# Tuning a minibinder against a cupin domain protein

The target is a cupin type-1 domain-containing protein from Saprolegniaceae: MLRNTSTCSEPLALGAKRGCPRVVFPLVTEAGFDMGLETVPSRSRVPLHFHDDKDEVIVVLRGTAIININGEEARATCGDLVFIRRGQSHEIRNEGDDELLFSWSFSQSRATFADSLTAKDLDLV

The starting minibinder has 79 residues: GKVYLKVRIGDEIESIVYDAEARDQGKFKYRPVYLLQKAKEDKKAYEEILDFLKAARAVRPTPFLSKMIGITEEALAAM

Backbone model:
């Protein structure tokens, strides 16, 4: 049926201790999919990182994102799709006053997004 | 094989199942990550989750299970 941030059974609050609070909502993580939603509060960000084993697609659903891929920046709004290849360093900043909401999906990989999380991401240390 | 845990976190009992024979492990992987975050600062819950993860790895080792064991041990050491 329908899935959204309110129906997510395992929301992950990330990065608050490191000044980049955000919430990841895994929603379809079976049948070959690894995808969900993410909210980034005003003035927060998904900090610079990369994945060496999977590609990522992001679709902005609400708000404005400043997308940085390998040092090149673009402004993305509702309906814009961002394709991030493995190995590309990327950052997603919300410099606006409203909450940023986007979908995320990872390509075929032996590892899910859960495999990439650290104790620091989870604010456990 | 299957490994089960029921763990008390706050006033709730949370459950998790590792099915070593499941073809798709993606759904399972988000459970221990979520539970560690929910149980933040709860040493007893972390010790039970750690025992579960080690039992699961003993049935069928994976890189994910080893990583989660490491994260859990790191968090315990920081307490």
């Amino acid at each position: 049926m329908l899935r959204n941030t309110s129906t997510c059974s395992e929301p992950l609050a990330l990065g608050a201790k490191r000044g980049c609070p955000r919430v990841v909502f895994p929603l379809v993580t079976e049948a070959g999919f690894d995808m969900g939603l993410e909210t980034v509060p005003s003035r927060s960000r998904v900090p610079l990182h990369f994945h060496d084993d999977k590609d990522e697609v992001i679709v902005v659903l609400r708000g404005t994102a400043i997308i940085n891929i390998n040092g090149e920046e673009a402004r993305a709004t509702c309906g814009d799709l961002v394709f991030i290849r493995r190995g590309q360093s990327h950052e997603i900043r919300n410099e606006g006053d409203d909450e940023l909401l986007f979908s995320w999906s990872f390509s075929q990989s032996r590892a899910t997004f859960a495999d990439s999380l650290t104790a620091k991401d989870l604010d456990l240390v | 094989g299957k490994v089960y845990l029921k763990v008390r976190i706050g006033d709730e009992i949370e459950s998790i199942v590792y099915d070593a024979e499941a073809r798709d492990q993606g759904k399972f992987k988000y459970r221990p990550v979520y539970l560690l975050q929910k149980a933040k600062e709860d040493k007893k819950a972390y010790e039970e989750i750690l025992d579960f993860l080690k039992a699961a790895r003993a049935v069928r080792p994976t890189p994910f299970l080893s990583k989660m064991i490491g994260i859990t041990e790191e968090a315990l050491a920081a307490m």

The site on the target combines nonpolar strand residues (L12, A13, P26), an acidic loop (T29 to D34) and a partly helical stretch near the C-terminus (T112 to V125). The binder meets it mainly with helices 1 and 3. All structures and binding effects here are computed, not measured, and may be mistaken.

Each round is compared with the baseline, the best design so far.

## Round 1

Q: What does Y30F do in helix 1?

A: Computed binding hardly moves, so the baseline stays. The ring still lies against target L12, P26, T29, F113 and A114, but the hydrogen bonds to target D34 and the F113 and A114 backbone disappear. The hydroxyl seems dispensable.

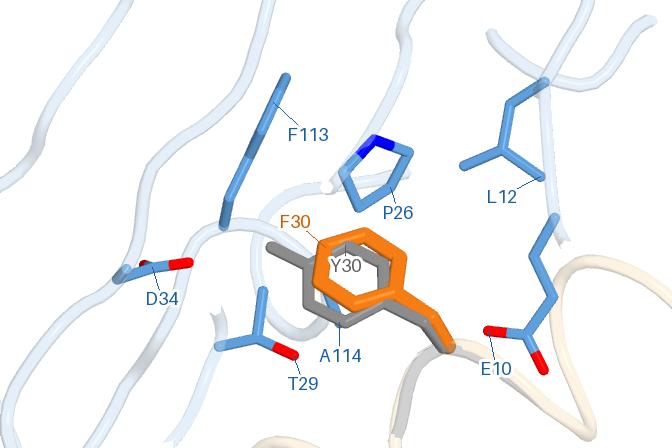
Y30F near target L12, P26 and F113, with the old side chain gray, the new one orange and target residues blue. Only one of the repeated predictions is pictured each time, with dashes for its possible hydrogen bonds; the discussion ignores those that don't recur across predictions.

## Round 2

Q: How do Q37W and K40A fare?

A: The variant is a much poorer predicted binder, with no reliable placement. In helix 1, Q37 hydrogen-bonds to the backbone of target A13 and L122, while the binder's loop residue K40 touches target L124. Tryptophan probably cannot reproduce that bridge, though the alanine may also matter.

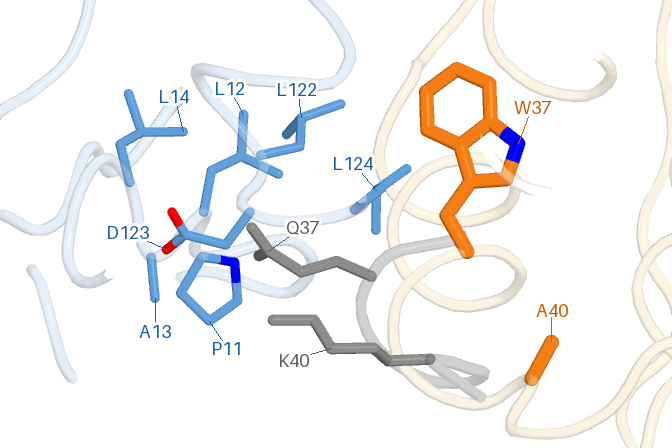
Q37W and K40A laid onto the earlier pose, near target A13, L122 and L124.

## Round 3

Q: What about D24S, L36V, Q37P and E74R?

A: Computed binding goes down sharply, and the docking becomes uncertain. Proline removes the binder's Q37 amide and may distort helix 1. The other substitutions alter contacts with target A31, L124 and V125, so blame cannot be assigned.

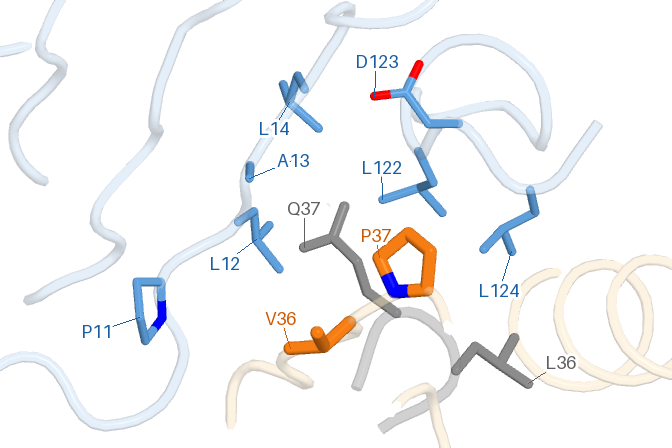
Q37P and L36V laid onto the earlier pose, near target A13, L122 and L124.

## Round 4

Q: What happens with G26N and V33L, both in helix 1?

A: The pair comes out ahead in the prediction and becomes the baseline. Binder N26 rests against target T112, which glycine only grazed. Binder L33 reaches target A114, whereas valine touched L12 and L122. The larger side chains may fill the interface better, but this round cannot separate them.

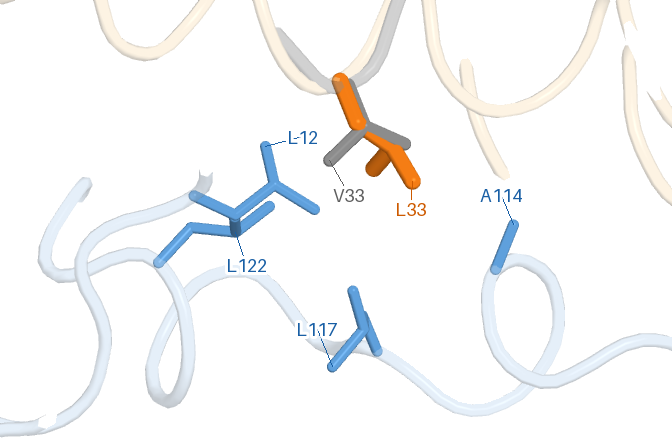
V33L among target L12, A114, L117 and L122.

## Round 5

Q: How does helix 1 take Y34L and Q37R?

A: The variant is predicted to bind far more weakly, and no trustworthy complex emerges. Binder Y34 had covered target E10 and P11, which leucine may do poorly. At binder position 37, arginine is longer than glutamine and its side chain cannot accept hydrogen bonds.

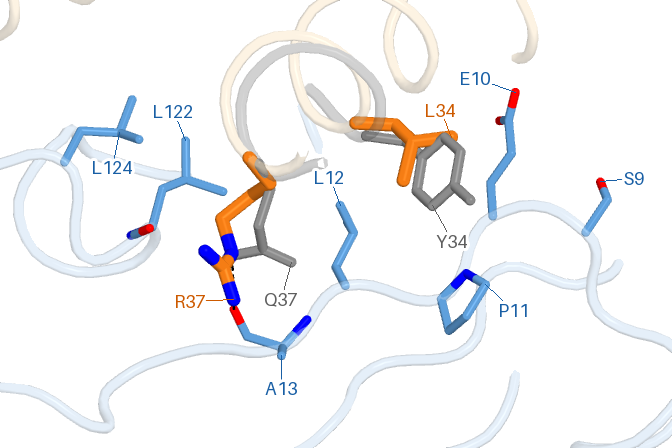
Q37R and Y34L near target E10, P11, A13 and L122.

## Round 6

Q: Where do D24E, Y30L, Y46E and K67F lead?

A: They fall far behind in the prediction. Binder L30 touches only target E10 and P26, giving up most of the ring's contacts. Binder E24 sits near the like-charged target E30, and binder F67 loses lysine's hydrogen bonds to the backbone of target D115 and L117. Any of these could hurt.

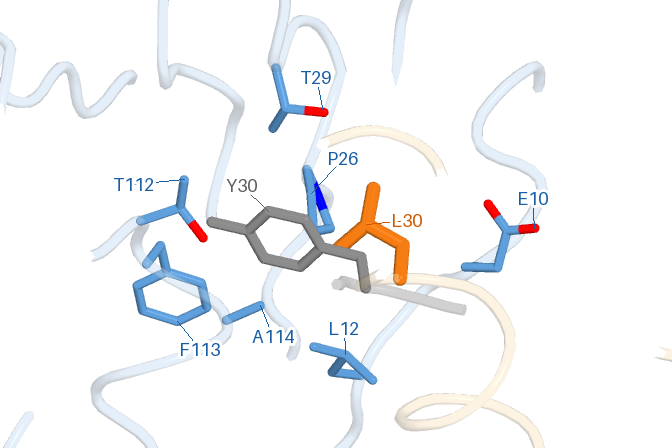
Y30L near target E10, L12, P26 and F113.

## Round 7

Q: What is the effect of K27H and K29T in helix 1?

A: They are predicted to weaken binding. Binder H27 loses a backbone hydrogen bond to target T29 and a salt bridge to E30. Binder T29 hydrogen-bonds to target T112 but gives up the salt bridge to D115. Positive charge seems to suit this acidic surface.

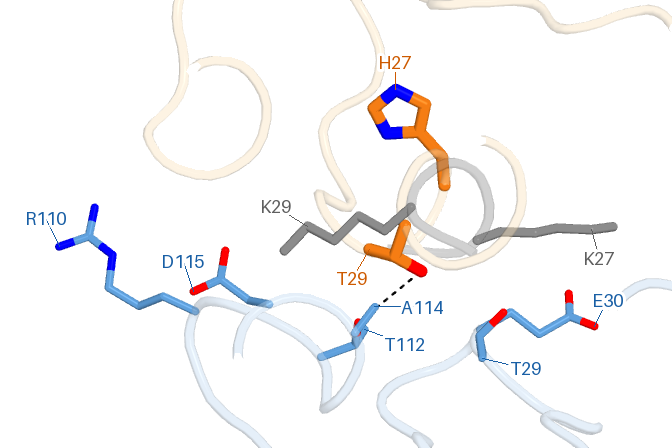
K29T and K27H near target T29, E30, T112 and D115.

## Round 8

Q: What does L33D do on its own?

A: Computed binding drops steeply, leaving no dependable pose. Binder L33 lay against target A114, in a patch that includes L12 and L122. Burying a carboxylate among those nonpolar groups is probably costly.

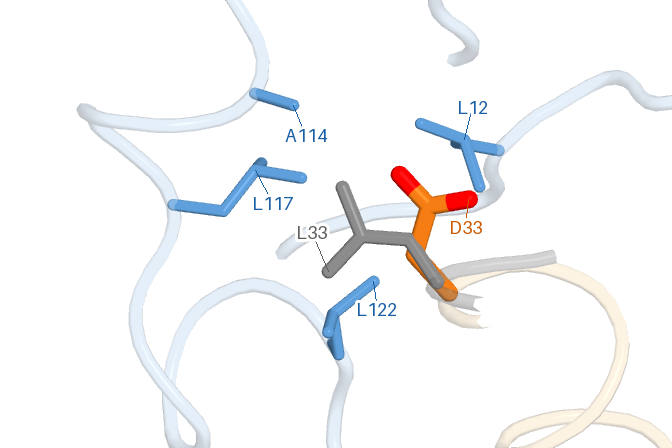
L33D among target L12, A114, L117 and L122.

## Round 9

Q: How do Y34V, L36Y, F64L and E74G fare?

A: This is a far poorer predicted binder, and its position is unresolved. The binder loses the rings that met target E10 and P11 (Y34) and target A114 and D115 (F64). Valine and glycine also favor helices only weakly, so several causes are plausible.

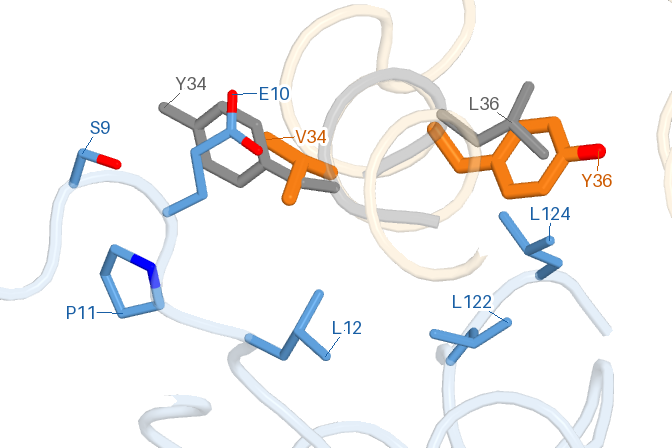
Y34V and L36Y near target E10, P11 and L124.

## Round 10

Q: What about K29R and Y30D?

A: They are predicted to weaken binding greatly, with no convincing arrangement of the complex. Arginine keeps the charge that paired with target D115. Aspartate is the likelier culprit, since it replaces a well-packed ring with negative charge near target D34.

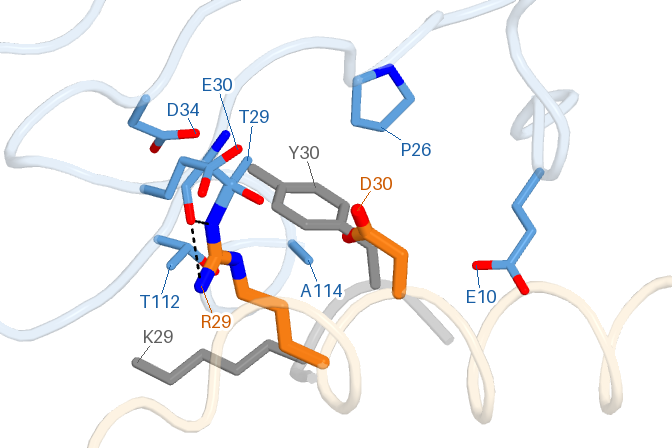
Y30D and K29R near target P26, D34 and A114.

## Round 11

Q: What comes of D24E, K27Q, L36F and A75M?

A: The set comes out behind in the prediction. Binder E24 adds a hydrogen bond to target G32's backbone, and binder F36 and M75 both touch target L124. However, binder Q27 cannot keep the salt bridge to target E30, and helix 3 loses contacts with target T118 and V125. Those losses may outweigh the gains.

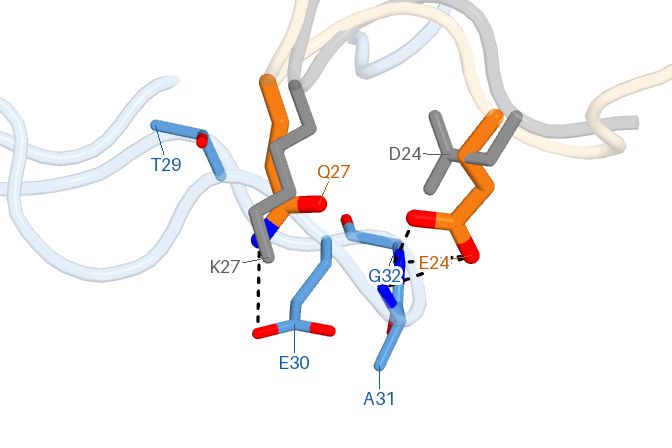
D24E and K27Q beside target T29, E30, A31 and G32.

## Round 12

Q: What does the loop substitution K40L do?

A: Computed binding is essentially unchanged, and the baseline keeps its lysine. Leucine trades a hydrogen bond to target D123's backbone for nonpolar contact with target L124, apparently an even exchange.

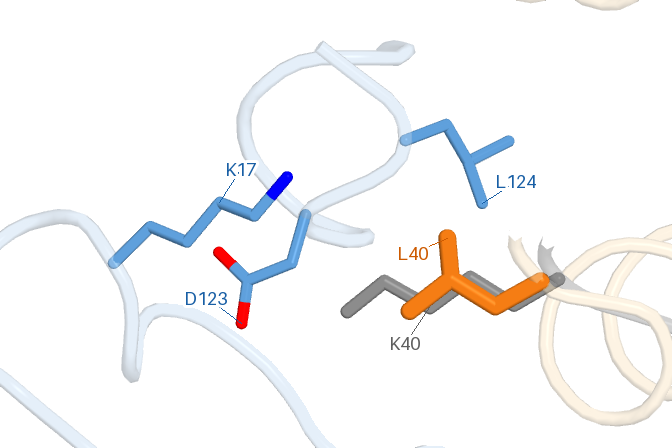
K40L near target K17, D123 and L124.

## Round 13

Q: How does Y30F behave on the baseline carrying N26 and L33?

A: It is a better predicted binder and becomes the baseline. The ring keeps its packing and again sheds its hydrogen bonds. Nearby, binder K27 gains contact with target E30, and binder K29 hydrogen-bonds to target T112. The contacts don't fully explain the difference from round 1, but the substitution's value seems to depend on its neighbors.

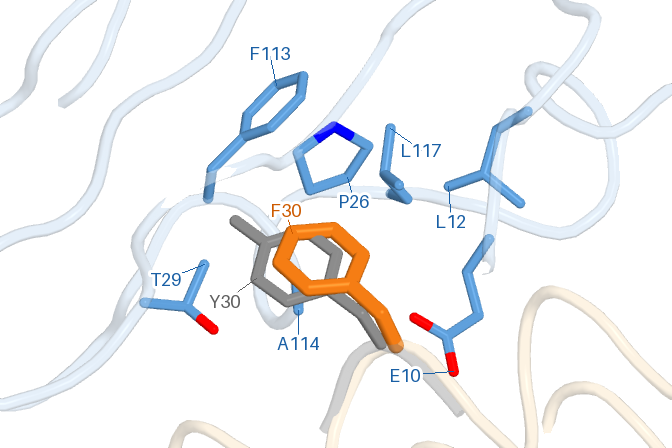
Y30F near target L12, P26, F113 and A114.

## Round 14

Q: What happens with D24L and N26L?

A: Computed binding goes down a long way. In the loop before helix 1, binder L24 loses the hydrogen bond to target A31's backbone and makes no lasting contact. Binder L26 does touch target T29 and T112, but the bond from binder K29 to T112 disappears. This corner seems to prefer polar side chains.

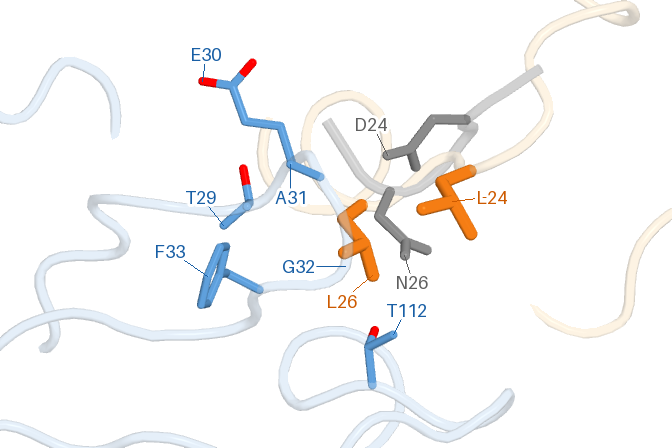
N26L and D24L near target T29, A31 and T112.

## Round 15

Q: What does N26G, a return to the starting residue, do?

A: It is predicted to bind much more weakly. Glycine loses contact with target T112, and the binder's K27 and K29 lose their links to target E30 and T112, although binder R31 gains a salt bridge to target E10. Asparagine matters in this background, perhaps by steadying the start of helix 1.

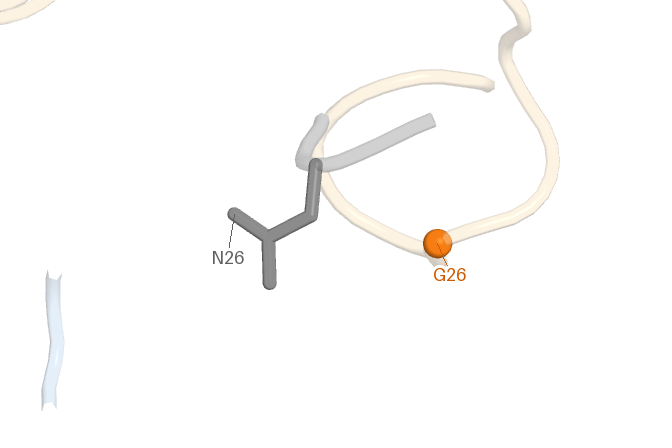
N26G, with the old binder laid onto the new pose and no target residue close enough to draw.

## Round 16

Q: How do K29Q, F30N, F64L and I71L fare?

A: They come out far behind in the prediction. Binder N30 retains only target P26 from the ring's contacts, and binder Q29 loses the salt bridge to target D115. In helix 3, L64 merely brushes the target, while L71 still meets target T118 and A119. The lost rings and charge probably contribute.

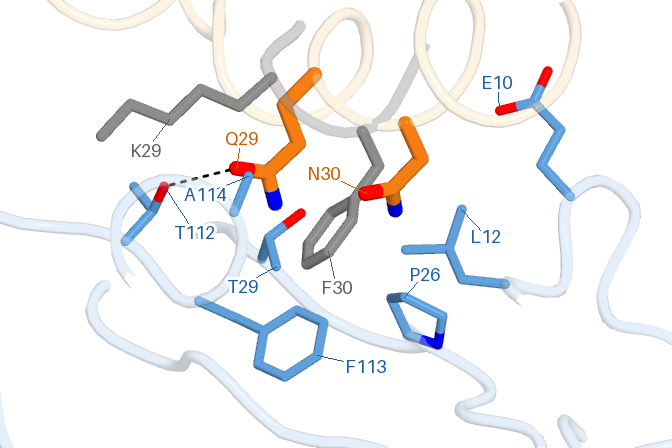
F30N and K29Q near target L12, P26, T112 and F113.

## Round 17

Q: What follows from P32L, D51E, A78S and M79L?

A: They are predicted to strengthen binding, and all four join the baseline. Only binder S78, in helix 3, steadily contacts the target, hydrogen-bonding to the L124 backbone. Binder D24 and N26 gain bonds to the backbone of target G32 and F33, while binder K27 loses its salt bridge. Removing proline may relax helix 1, but no substitution is tested alone.

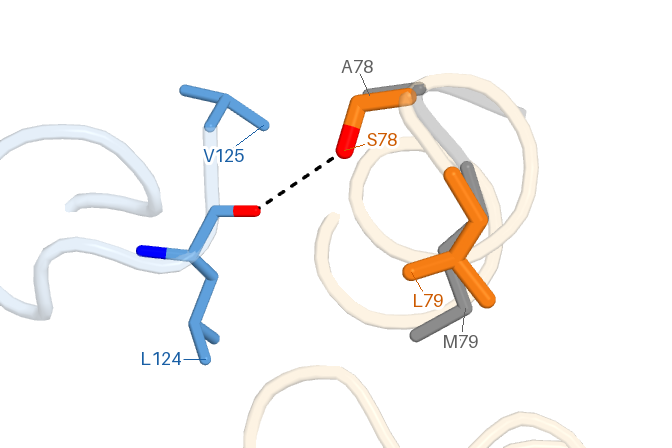
A78S and M79L near target L124 and V125.

## Round 18

Q: What about K29G, F30V, I71K and E74R?

A: The variant is a much poorer predicted binder and finds no credible docking. Glycine removes the side chain that paired with target D115, valine replaces the ring against target L12 and F113, and lysine brings charge to where binder I71 met target T118 and A119. Their separate effects are unknown.

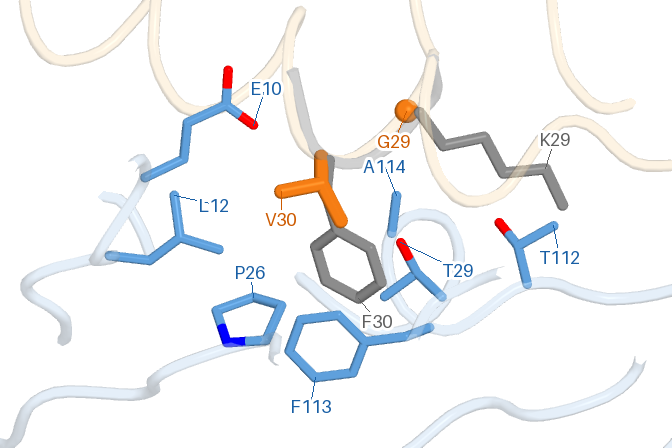
F30V and K29G near target L12, P26, T112 and F113.

## What this target wants

The best design comes from round 17 and carries G26N, Y30F, P32L, V33L, D51E, A78S and M79L. It is a far better predicted binder than the start, with a confidently modelled interface.

Its sequence is: GKVYLKVRIGDEIESIVYDAEARDQNKFKFRLLYLLQKAKEDKKAYEEILEFLKAARAVRPTPFLSKMIGITEEALASL

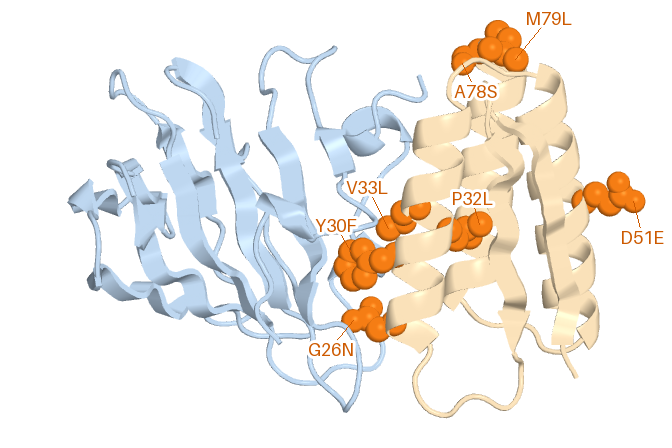
The final complex, with the target pale blue, the binder pale orange and side chains that differ from the start as orange spheres.

The predictions favor a nonpolar center on binder helix 1: an aromatic ring at position 30, preferably phenylalanine alongside N26 and L33, and a hydrophobic residue at 33 facing target L12 and A114. Around it they favor polar side chains. Binder N26 meets target T112 and the F33 backbone, binder D24 bonds to the backbone of target A31 and G32, and binder K29 pairs with target D115.

Binder Q37, bridging the backbone of target A13 and L122, also looks worth keeping, as do Y34 and helix 3's F64 and K67, although each was changed only alongside other positions. Binder position 40 accepts lysine or leucine.

The predictions argue against glycine at binder position 26, a non-aromatic residue at 30, an acid at 33, and removing the positive charge at 29.